The site on holo-[acyl-carrier-protein] synthase considered here poses a problem of mixed chemistry. Its helices and adjoining loops present aromatic and aliphatic side chains among charged and polar ones, so a binder has to cover greasy surface without stranding polar groups away from water. All structures and binding effects described here are model predictions, and experiments might show otherwise.

The target sequence: MSGQLVSIGTDIIECVRIAQMIEKHGEIFLQRVFTPREIQYCSSRKAATQHYAGRWAAKEAVLKVLGTGWAKGIQWTDIEVINEVSGAPTLTMHGKAAEIARERGIREVMLSISHCRGYATAFASGIT

The starting minibinder, 75 residues long: SDIEERFKSVRFEQDGIRYQALLELDDGNALGLAVKRIGKKEEKDYDVEIDSAEAFKRPVKSITLDGDIATVRFQ

Computed backbone of the complex, before any changes:
């Protein structure tokens, strides 16, 4: 038997809080949290802050699926969200996050992101 | 999510060189410190020493770099 749901995670964040972090900390914050491909995509969008906030929520949601918190050597950039041509987000895990997923028997993490002017939210599920 | 408490940044100067630093915290514990020279792309991670376990709630007062160790002091 395979393909069972064994873990879920969700997060929500006010888009203005992401905007304030970007304004306050600038490039060093962006580079710490987001991959070059994520920055390229988000900064190219008319509603850039919403897309950054969506990725923040996605990374937090995925971390909850893994169940470890950030303290186990997981980097923000280990959790990478890339949009398909259709605009649909896809998830790629790297480094320590990918290792922990394998150790916990999670073969796939599915992701959904939604955002509007005020908020971004994400839902993630771990599949064995 | 307490995103505002997760990151603290400061600009500082040491030996005539200007820097920007980003301290990453998780529940009061320092996860790391990224430091870069102002105007340069390259950043360096430092081993972080802080002056108090509860200091993370206050703004950064100063940073001193010595080898691979950064001492972070809070107001």
């Amino acid at each position: 038997m395979s393909g069972q749901l064994v873990s879920i995670g969700t997060d929500i964040i006010e888009c203005v809080r992401i905007a304030q972090m970007i304004e306050k900390h600038g490039e060093i914050f962006l580079q710490r949290v987001f991959t070059p491909r994520e920055i390229q995509y988000c900064s190219s969008r008319k509603a850039a802050t919403q897309h950054y906030a969506g990725r923040w929520a996605a990374k937090e949601a995925v971390l909850k699926v893994l169940g470890t918190g950030w303290a186990k050597g997981i980097q923000w950039t280990d959790i990478e969200v890339i949009n398909e041509v259709s605009g649909a987000p896809t998830l790629t895990m790297h480094g320590k996050a990918a290792e922990i997923a394998r150790e916990r028997g999670i073969r796939e993490v599915m992701l959904s992101i939604s955002h509007c002017r005020g908020y971004a939210t994400a839902f993630a599920s771990g599949i064995t | 999510s307490d995103i505002e408490e997760r990151f603290k940044s400061v600009r500082f100067e040491q030996d005539g060189i200007r820097y920007q630093a980003l301290l990453e915290l998780d529940d009061g514990n320092a996860l790391g410190l990224a430091v870069k020279r102002i105007g340069k792309k390259e950043e360096k991670d430092y081993d972080v020493e802080i002056d108090s376990a509860e200091a993370f709630k206050r703004p950064v007062k100063s940073i001193t770099l010595d080898g691979d160790i950064a001492t972070v002091r809070f107001q």

At the start, the binder's Ile3 and Phe7 lay against a hydrophobic patch including target Met21 and Trp56, while its Gln20, Leu22, Ala34 and Lys36 gathered around target Ile28. Salt bridges joined binder Glu4 to target Arg17, binder Lys36 to target Glu27, and binder Glu24 and Asp45 to target Arg32.

The first mutant changed alanine 30 to arginine and aspartate 45 to proline, in the binder's third and fourth strands. Ala30 had no lasting contact, whereas Asp45 paired with target Arg32. Following these edits, the target was predicted to be bound better than by the starting design. Neither new residue held a contact, though binder Glu24 now rested against target Trp76. The contacts did not readily explain the gain. Both edits were carried forward.

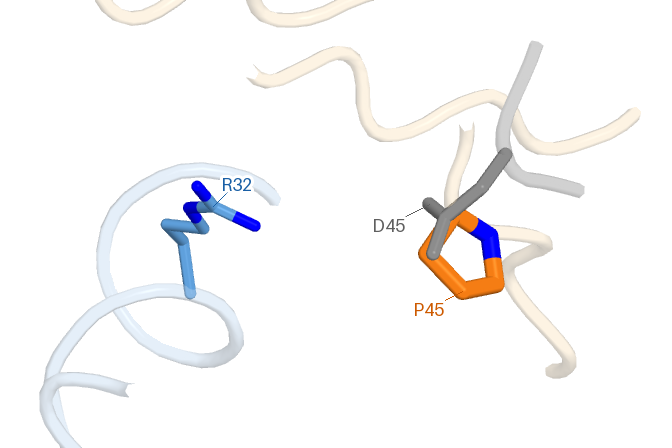
Aspartate 45 to proline near target Arg32, with the old side chain gray, the new one orange and target residues blue. These views use one predicted model apiece and draw its polar contacts as dashes; the text follows the consensus of the predictions, so the two can differ.

Next, glutamate 24 went to arginine and aspartate 27 to threonine. Glu24, on the second strand, engaged target Arg32 and Trp76, and the loop residue Asp27 hydrogen-bonded to the backbone of target Trp70. The model estimated that the pair greatly diminished binding, and it was dropped. The mutant could not be placed reliably on the target, so repulsion between the new arginine and target Arg32 was only a plausible guess.

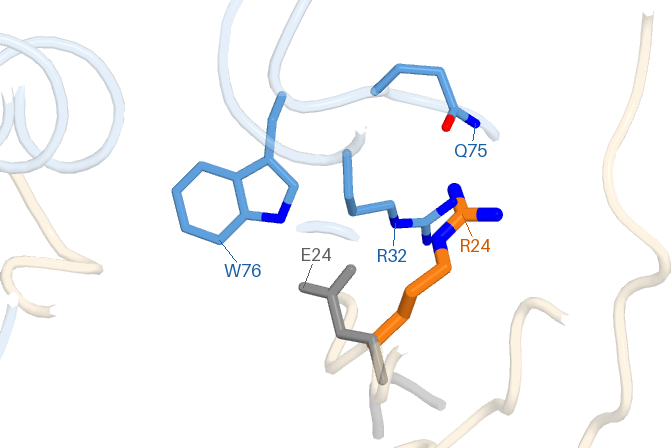
Glutamate 24 to arginine, laid onto the earlier design's pose, with target Arg32, Gln75 and Trp76.

Glutamine 20 to glutamate altered a second-strand binder residue that leaned on target Ile28. Introducing it kept predicted affinity about level, and the glutamine stayed. Glu20 only grazed Ile28, suggesting that little depended on that contact.

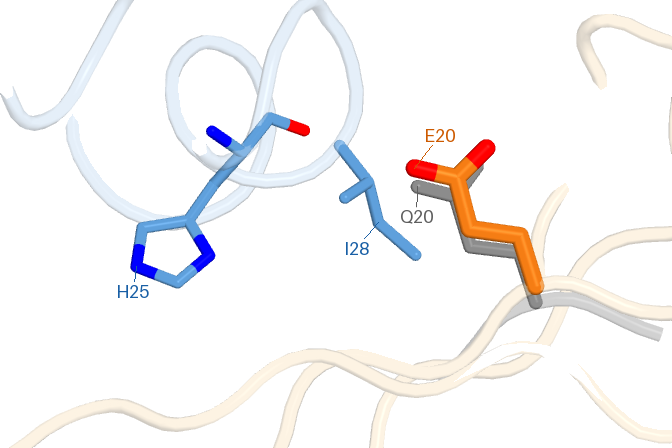
Glutamine 20 to glutamate beside target His25 and Ile28.

Lysine 36 to phenylalanine replaced a third-strand side chain that also lay against target Ile28. With this edit, the target was expected to be held far more weakly, so it was set aside. The ring did reach target Ile28 and Gln31, but packing apparently could not replace the amine, which had paired with target Glu27 in the starting design.

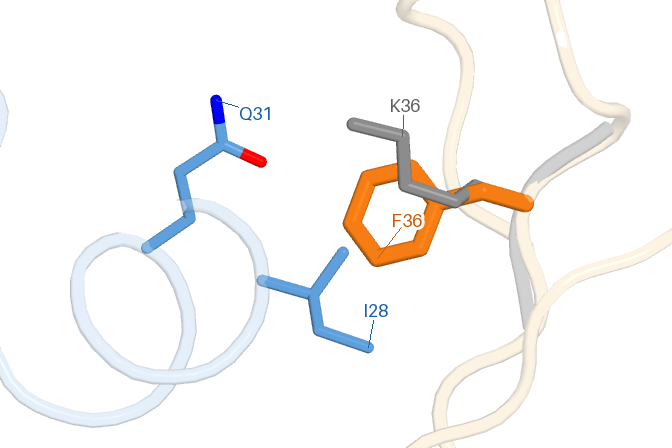
Lysine 36 to phenylalanine with target Ile28 and Gln31.

Glutamate 43 to leucine changed a binder loop residue that only brushed target Ile28 and Gln31. The computed result was improved binding. Leu43 settled against target Ile28, Gln31 and Arg32, and the backbone of binder Lys41 gained a hydrogen bond to that same glutamine. A nonpolar side chain was probably easier to bury here than a carboxylate. This became the best design so far.

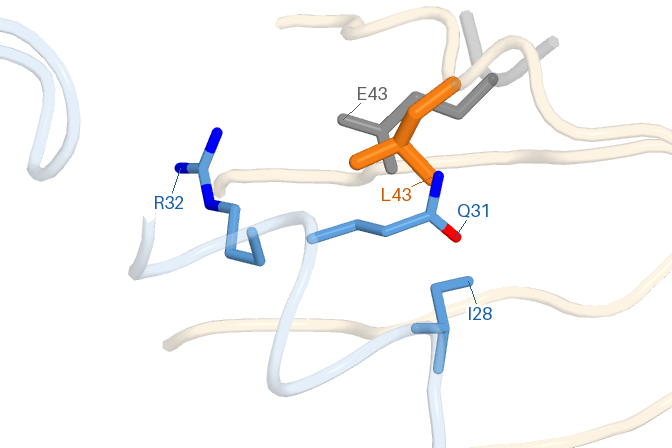
Glutamate 43 to leucine with target Ile28, Gln31 and Arg32.

Arginine 6 to lysine came together with proline 45 to glutamine. Arg6, in the binder's N-terminal loop, then formed a salt bridge with target Glu60, while Pro45 had no regular partner. The predicted verdict was better binding, and both edits were kept. Lys6 made no persistent contact, but Gln45 hydrogen-bonded to target Arg32. That bond may have helped, although the edits were not tested separately.

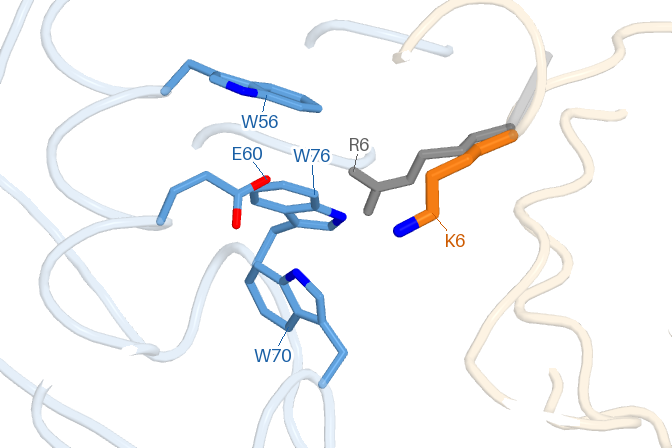
Arginine 6 to lysine with target Trp56, Glu60, Trp70 and Trp76.

Aspartate 26 to leucine and aspartate 27 to proline removed neighbouring acids where the second strand ran into a loop, both only skimming target Trp70. Afterwards the target was modelled as better bound than by the best design so far, and both edits were retained. Pro27 lay against Trp70, while Leu26 just reached target Arg32. Proline rings sit well on aromatic faces, which offered one explanation for the pair's effect.

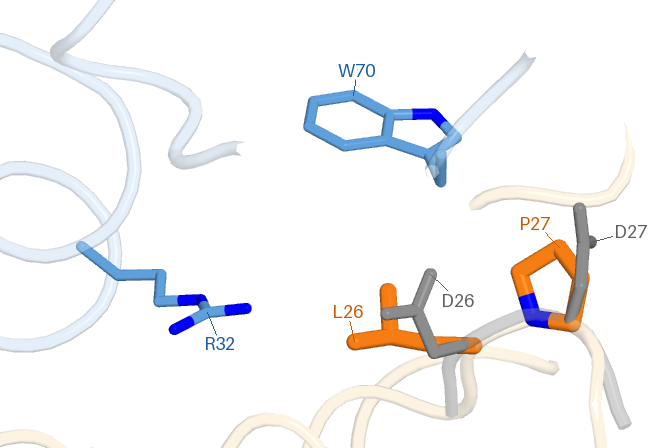
Aspartate 27 to proline and aspartate 26 to leucine with target Arg32 and Trp70.

Glutamine 20 to glutamate was then tried in this new background, where binder Gln20 still touched target Ile28. The model estimated essentially no change in binding, and the edit was not kept. Glu20 maintained the contact, presumably because the two side chains are so alike in shape, and binder Glu24 added packing against target Arg32.

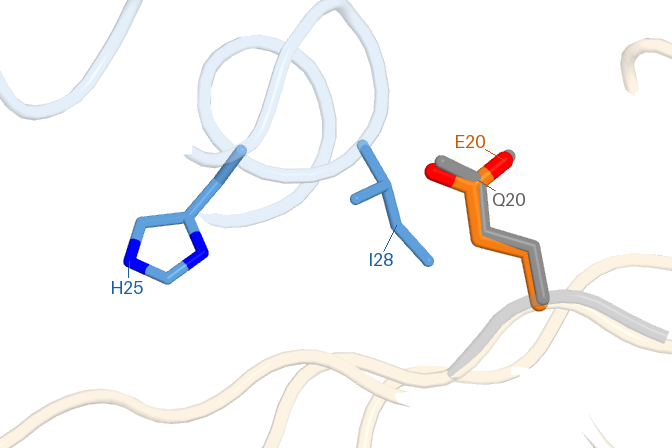
Glutamine 20 to glutamate with target His25 and Ile28.

Lysine 8 to threonine shortened a first-strand residue in marginal contact with target His25. Introducing it left computed affinity much the same, and the lysine remained. Thr8 was equally peripheral to His25, which probably explained the indifference, although binder Glu4 lost its packing against target Arg17.

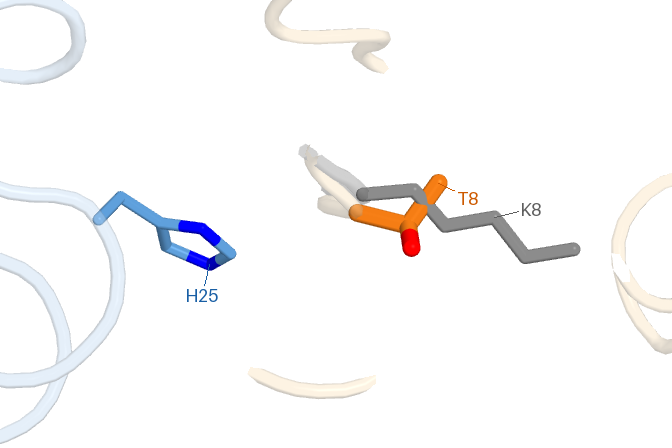
Lysine 8 to threonine beside target His25.

Glutamine 20 to leucine put a hydrocarbon where the binder's amide side chain had met target Ile28. The target was predicted to be held about equally tightly, and the edit was not adopted. Leu20 also rested on Ile28, so this position seemed to care little about polarity.

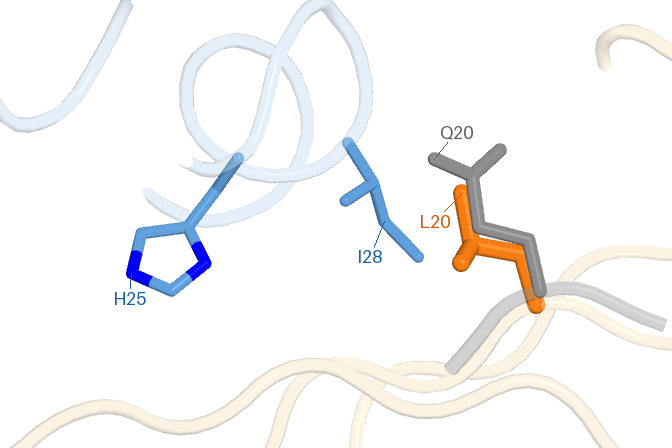
Glutamine 20 to leucine with target His25 and Ile28.

Another mutant combined glutamate 4 to aspartate with glycine 32 to arginine. Glu4, in the N-terminal loop, lay along target Arg17 and paired with its charge, while third-strand Gly32 scarcely met target Arg32. The computed outcome was much poorer binding, and the mutant was discarded. Asp4 kept the salt bridge. The new arginine hydrogen-bonded to the backbone of target Trp70 and Ile74 but brought its positive charge close to target Arg32. Binder Glu24 lost its salt bridge, and binder Pro27 and Arg30 lost their hold on Trp70. Repulsion and crowding were the likely causes.

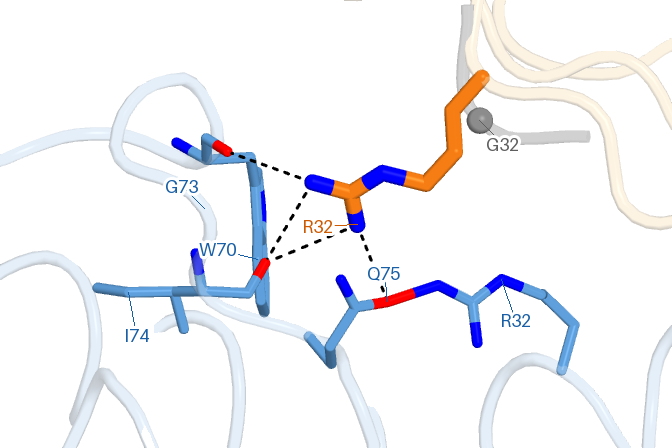
Glycine 32 to arginine with target Arg32, Trp70, Gly73, Ile74 and Gln75.

Glutamate 4 to phenylalanine replaced that same partner of target Arg17 with an aromatic ring. Following the edit, the target was predicted to be bound about as well as by the best design so far, which stood. Phe4 spread across target Arg17, Gln20 and Met21, perhaps making up in packing for the lost salt bridge.

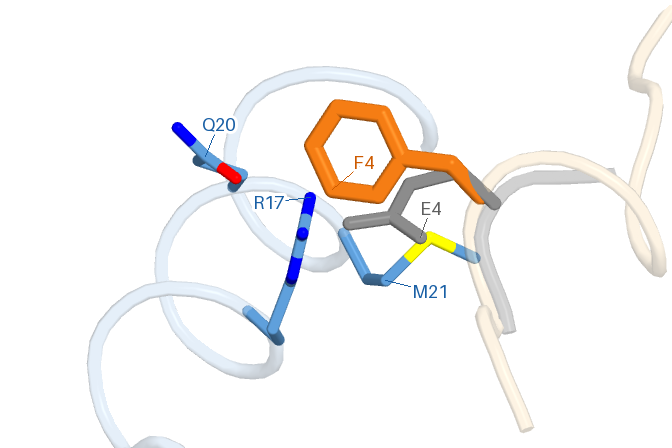
Glutamate 4 to phenylalanine with target Arg17, Gln20 and Met21.

Glutamate 24 to glutamine was paired with leucine 43 to tryptophan. Binder Glu24 had linked target Arg32 and Trp76, and Leu43 had covered target Ile28 and Gln31. The model estimated sharply diminished binding, and neither edit survived. Gln24 still held Trp76 but formed no salt bridge, Trp43 touched only Gln31, and binder Lys41 lost its backbone hydrogen bond. The missing charge, the oversized ring or both could have been responsible.

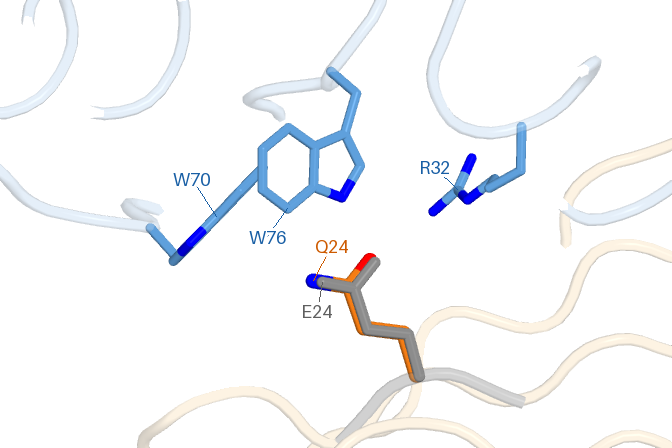
Glutamate 24 to glutamine with target Arg32, Trp70 and Trp76.

Glutamate 4 to aspartate and glutamine 20 to glutamate changed binder residues that touched target Arg17 and Ile28, respectively. Introducing both roughly preserved predicted affinity, and neither was carried forward. Asp4 switched its salt bridge to target Lys24, while Glu20 stayed on Ile28. The shorter acid thus seemed tolerable, pointing to the arginine at binder position 32 as the trouble in the earlier pairing.

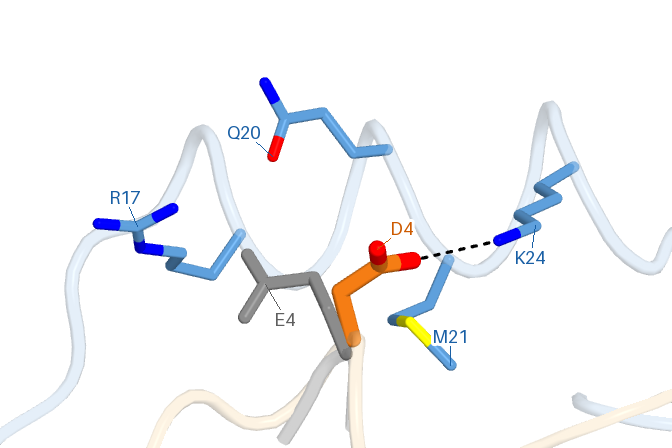
Glutamate 4 to aspartate with target Arg17, Gln20, Met21 and Lys24.

Glycine 32 to arginine returned alongside lysine 41 to threonine. The glycine lay just within reach of target Arg32, and the loop backbone at Lys41 hydrogen-bonded to target Gln31. With these edits the target was expected to be held more weakly, and they were rejected. Thr41 preserved the backbone bond. The new arginine bonded to the backbone of target Ile74 but pressed against target Arg32, while binder Glu24 and Pro27 lost their tryptophan packing. Crowding of like charges again seemed the probable cost.

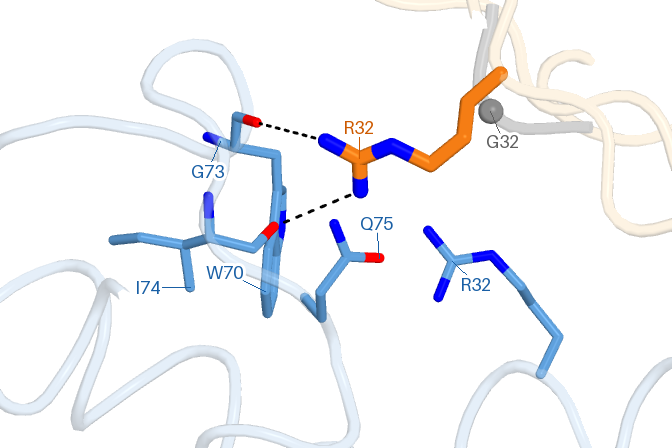
Glycine 32 to arginine among target Arg32, Trp70, Gly73, Ile74 and Gln75.

Glutamate 24 to glutamine and glycine 32 to tryptophan altered both the binder's acid partner for target Arg32 and the glycine that grazed it. The modelled result was poorer binding, so the best design so far was unchanged. Both new residues touched target Arg32, Gln24 with a hydrogen bond, but the link from position 24 to target Trp76 disappeared. The binder shifted, its Ser1 finding target Asp11, Ile12 and Trp56 as its Glu4 left target Arg17 and its Phe7 left target Met21. Possibly the indole could not fit the original arrangement.

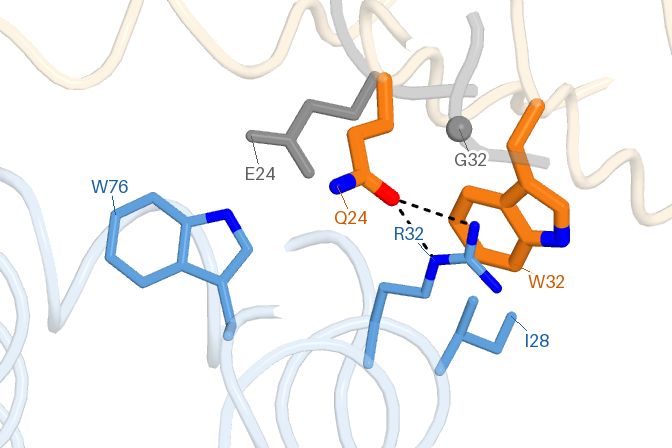
Glutamate 24 to glutamine and glycine 32 to tryptophan with target Ile28, Arg32 and Trp76.

Glutamate 24 to aspartate with leucine 43 to tyrosine shortened the acid spanning target Arg32 and Trp76 and enlarged the residue covering target Ile28 and Gln31. The predicted verdict was far worse binding, and both were dropped. Asp24 retained the salt bridge but lost Trp76. Tyr43 lay against Gln31 and bonded to its backbone, but gave up Ile28. Reach at position 24, aliphatic fit at position 43, or both appeared to matter.

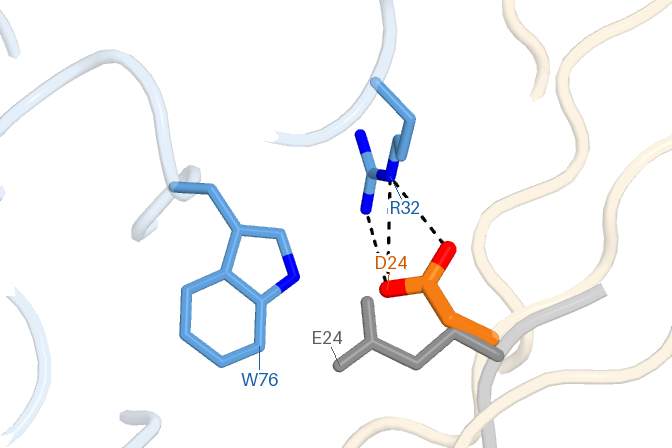
Glutamate 24 to aspartate with target Arg32 and Trp76.

Glutamate 4 to aspartate was also combined with arginine 73 to lysine. Glu4 paired with target Arg17, whereas Arg73, on the binder's sixth strand, had no stable contact. The target was predicted to be bound about as well as before, and the edits were not retained. Asp4 again found target Lys24, apparently an even trade, and Lys73 remained uninvolved.

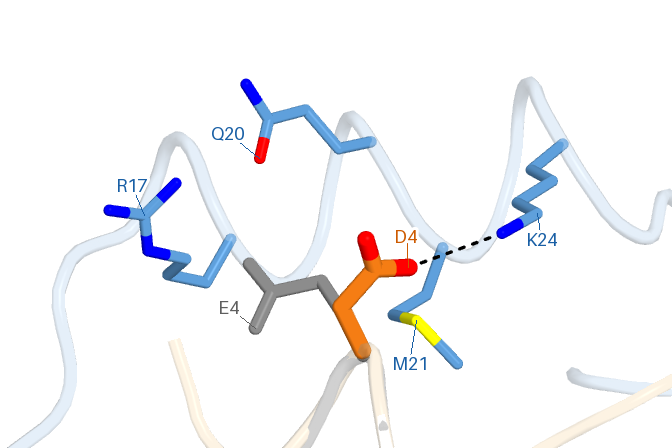
Glutamate 4 to aspartate near target Arg17, Gln20, Met21 and Lys24.

Lysine 8 to arginine and aspartate 47 to glutamate conserved the charges of first- and fourth-strand residues that lightly touched target His25 and Lys72, respectively. The model estimated no real change in binding, and neither was kept. Arg8 stayed marginal, while Glu47 lay along Lys72 and hydrogen-bonded to the backbone of target Gly73. Such contacts may have done little more than replace those with water.

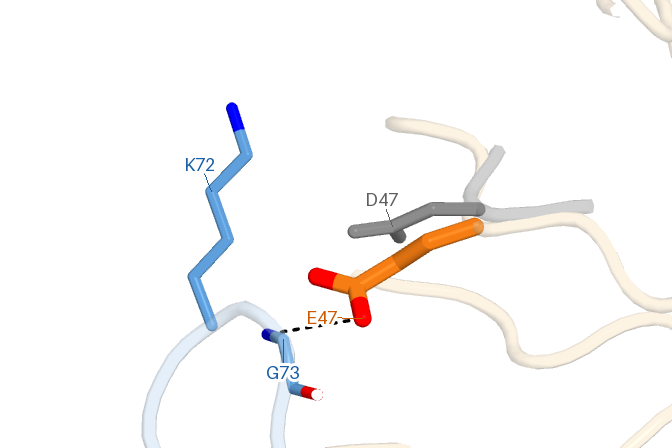
Aspartate 47 to glutamate with target Lys72 and Gly73.

The best design overall differed from the start by carrying Lys6, Leu26, Pro27, Arg30, Leu43 and Gln45. It was predicted to bind far better, with a confidently modelled interface.

Its sequence: SDIEEKFKSVRFEQDGIRYQALLELLPGNRLGLAVKRIGKKELKQYDVEIDSAEAFKRPVKSITLDGDIATVRFQ

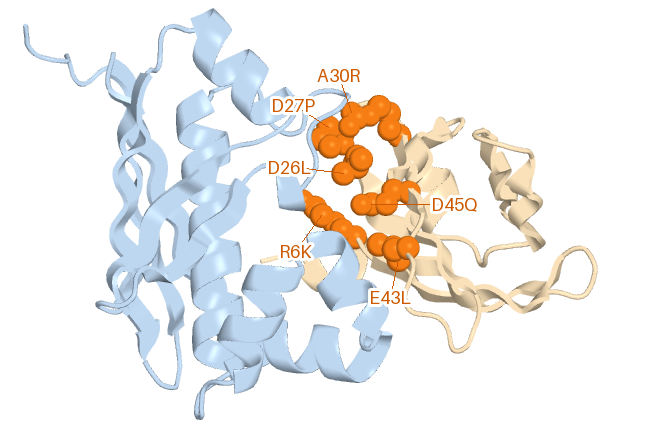
The whole final complex, with the target pale blue, the binder pale orange and side chains that differ from the start shown as orange spheres.

Taken together, the predictions favoured nonpolar cover for the target's helices. Binder Ile3 and Phe7 lay over target Met21 and Trp56, and binder Leu22 and Ala34 over target Ile28, although none of these was varied. Single edits supported leucine over glutamate at binder position 43, beside Ile28, and lysine over phenylalanine at position 36, where it finally engaged target Glu27 and Gln31. Evidence from paired edits was less direct, but favoured glutamate at binder position 24, charged for target Arg32 and long enough to reach target Trp76. It also favoured a hydrogen-bonding glutamine at binder position 45, with proline at 27 and arginine at 30 holding target Trp70.

Binder positions 4, 8, 20, 47 and 73 tolerated the replacements tried without a predicted gain. The changes to avoid were an aromatic in place of binder Lys36 and, judging from paired edits, large aromatics at position 43, a shortened, neutral or positive residue at 24, and a bulky or positive side chain at 32, where glycine left room for the target's arginine.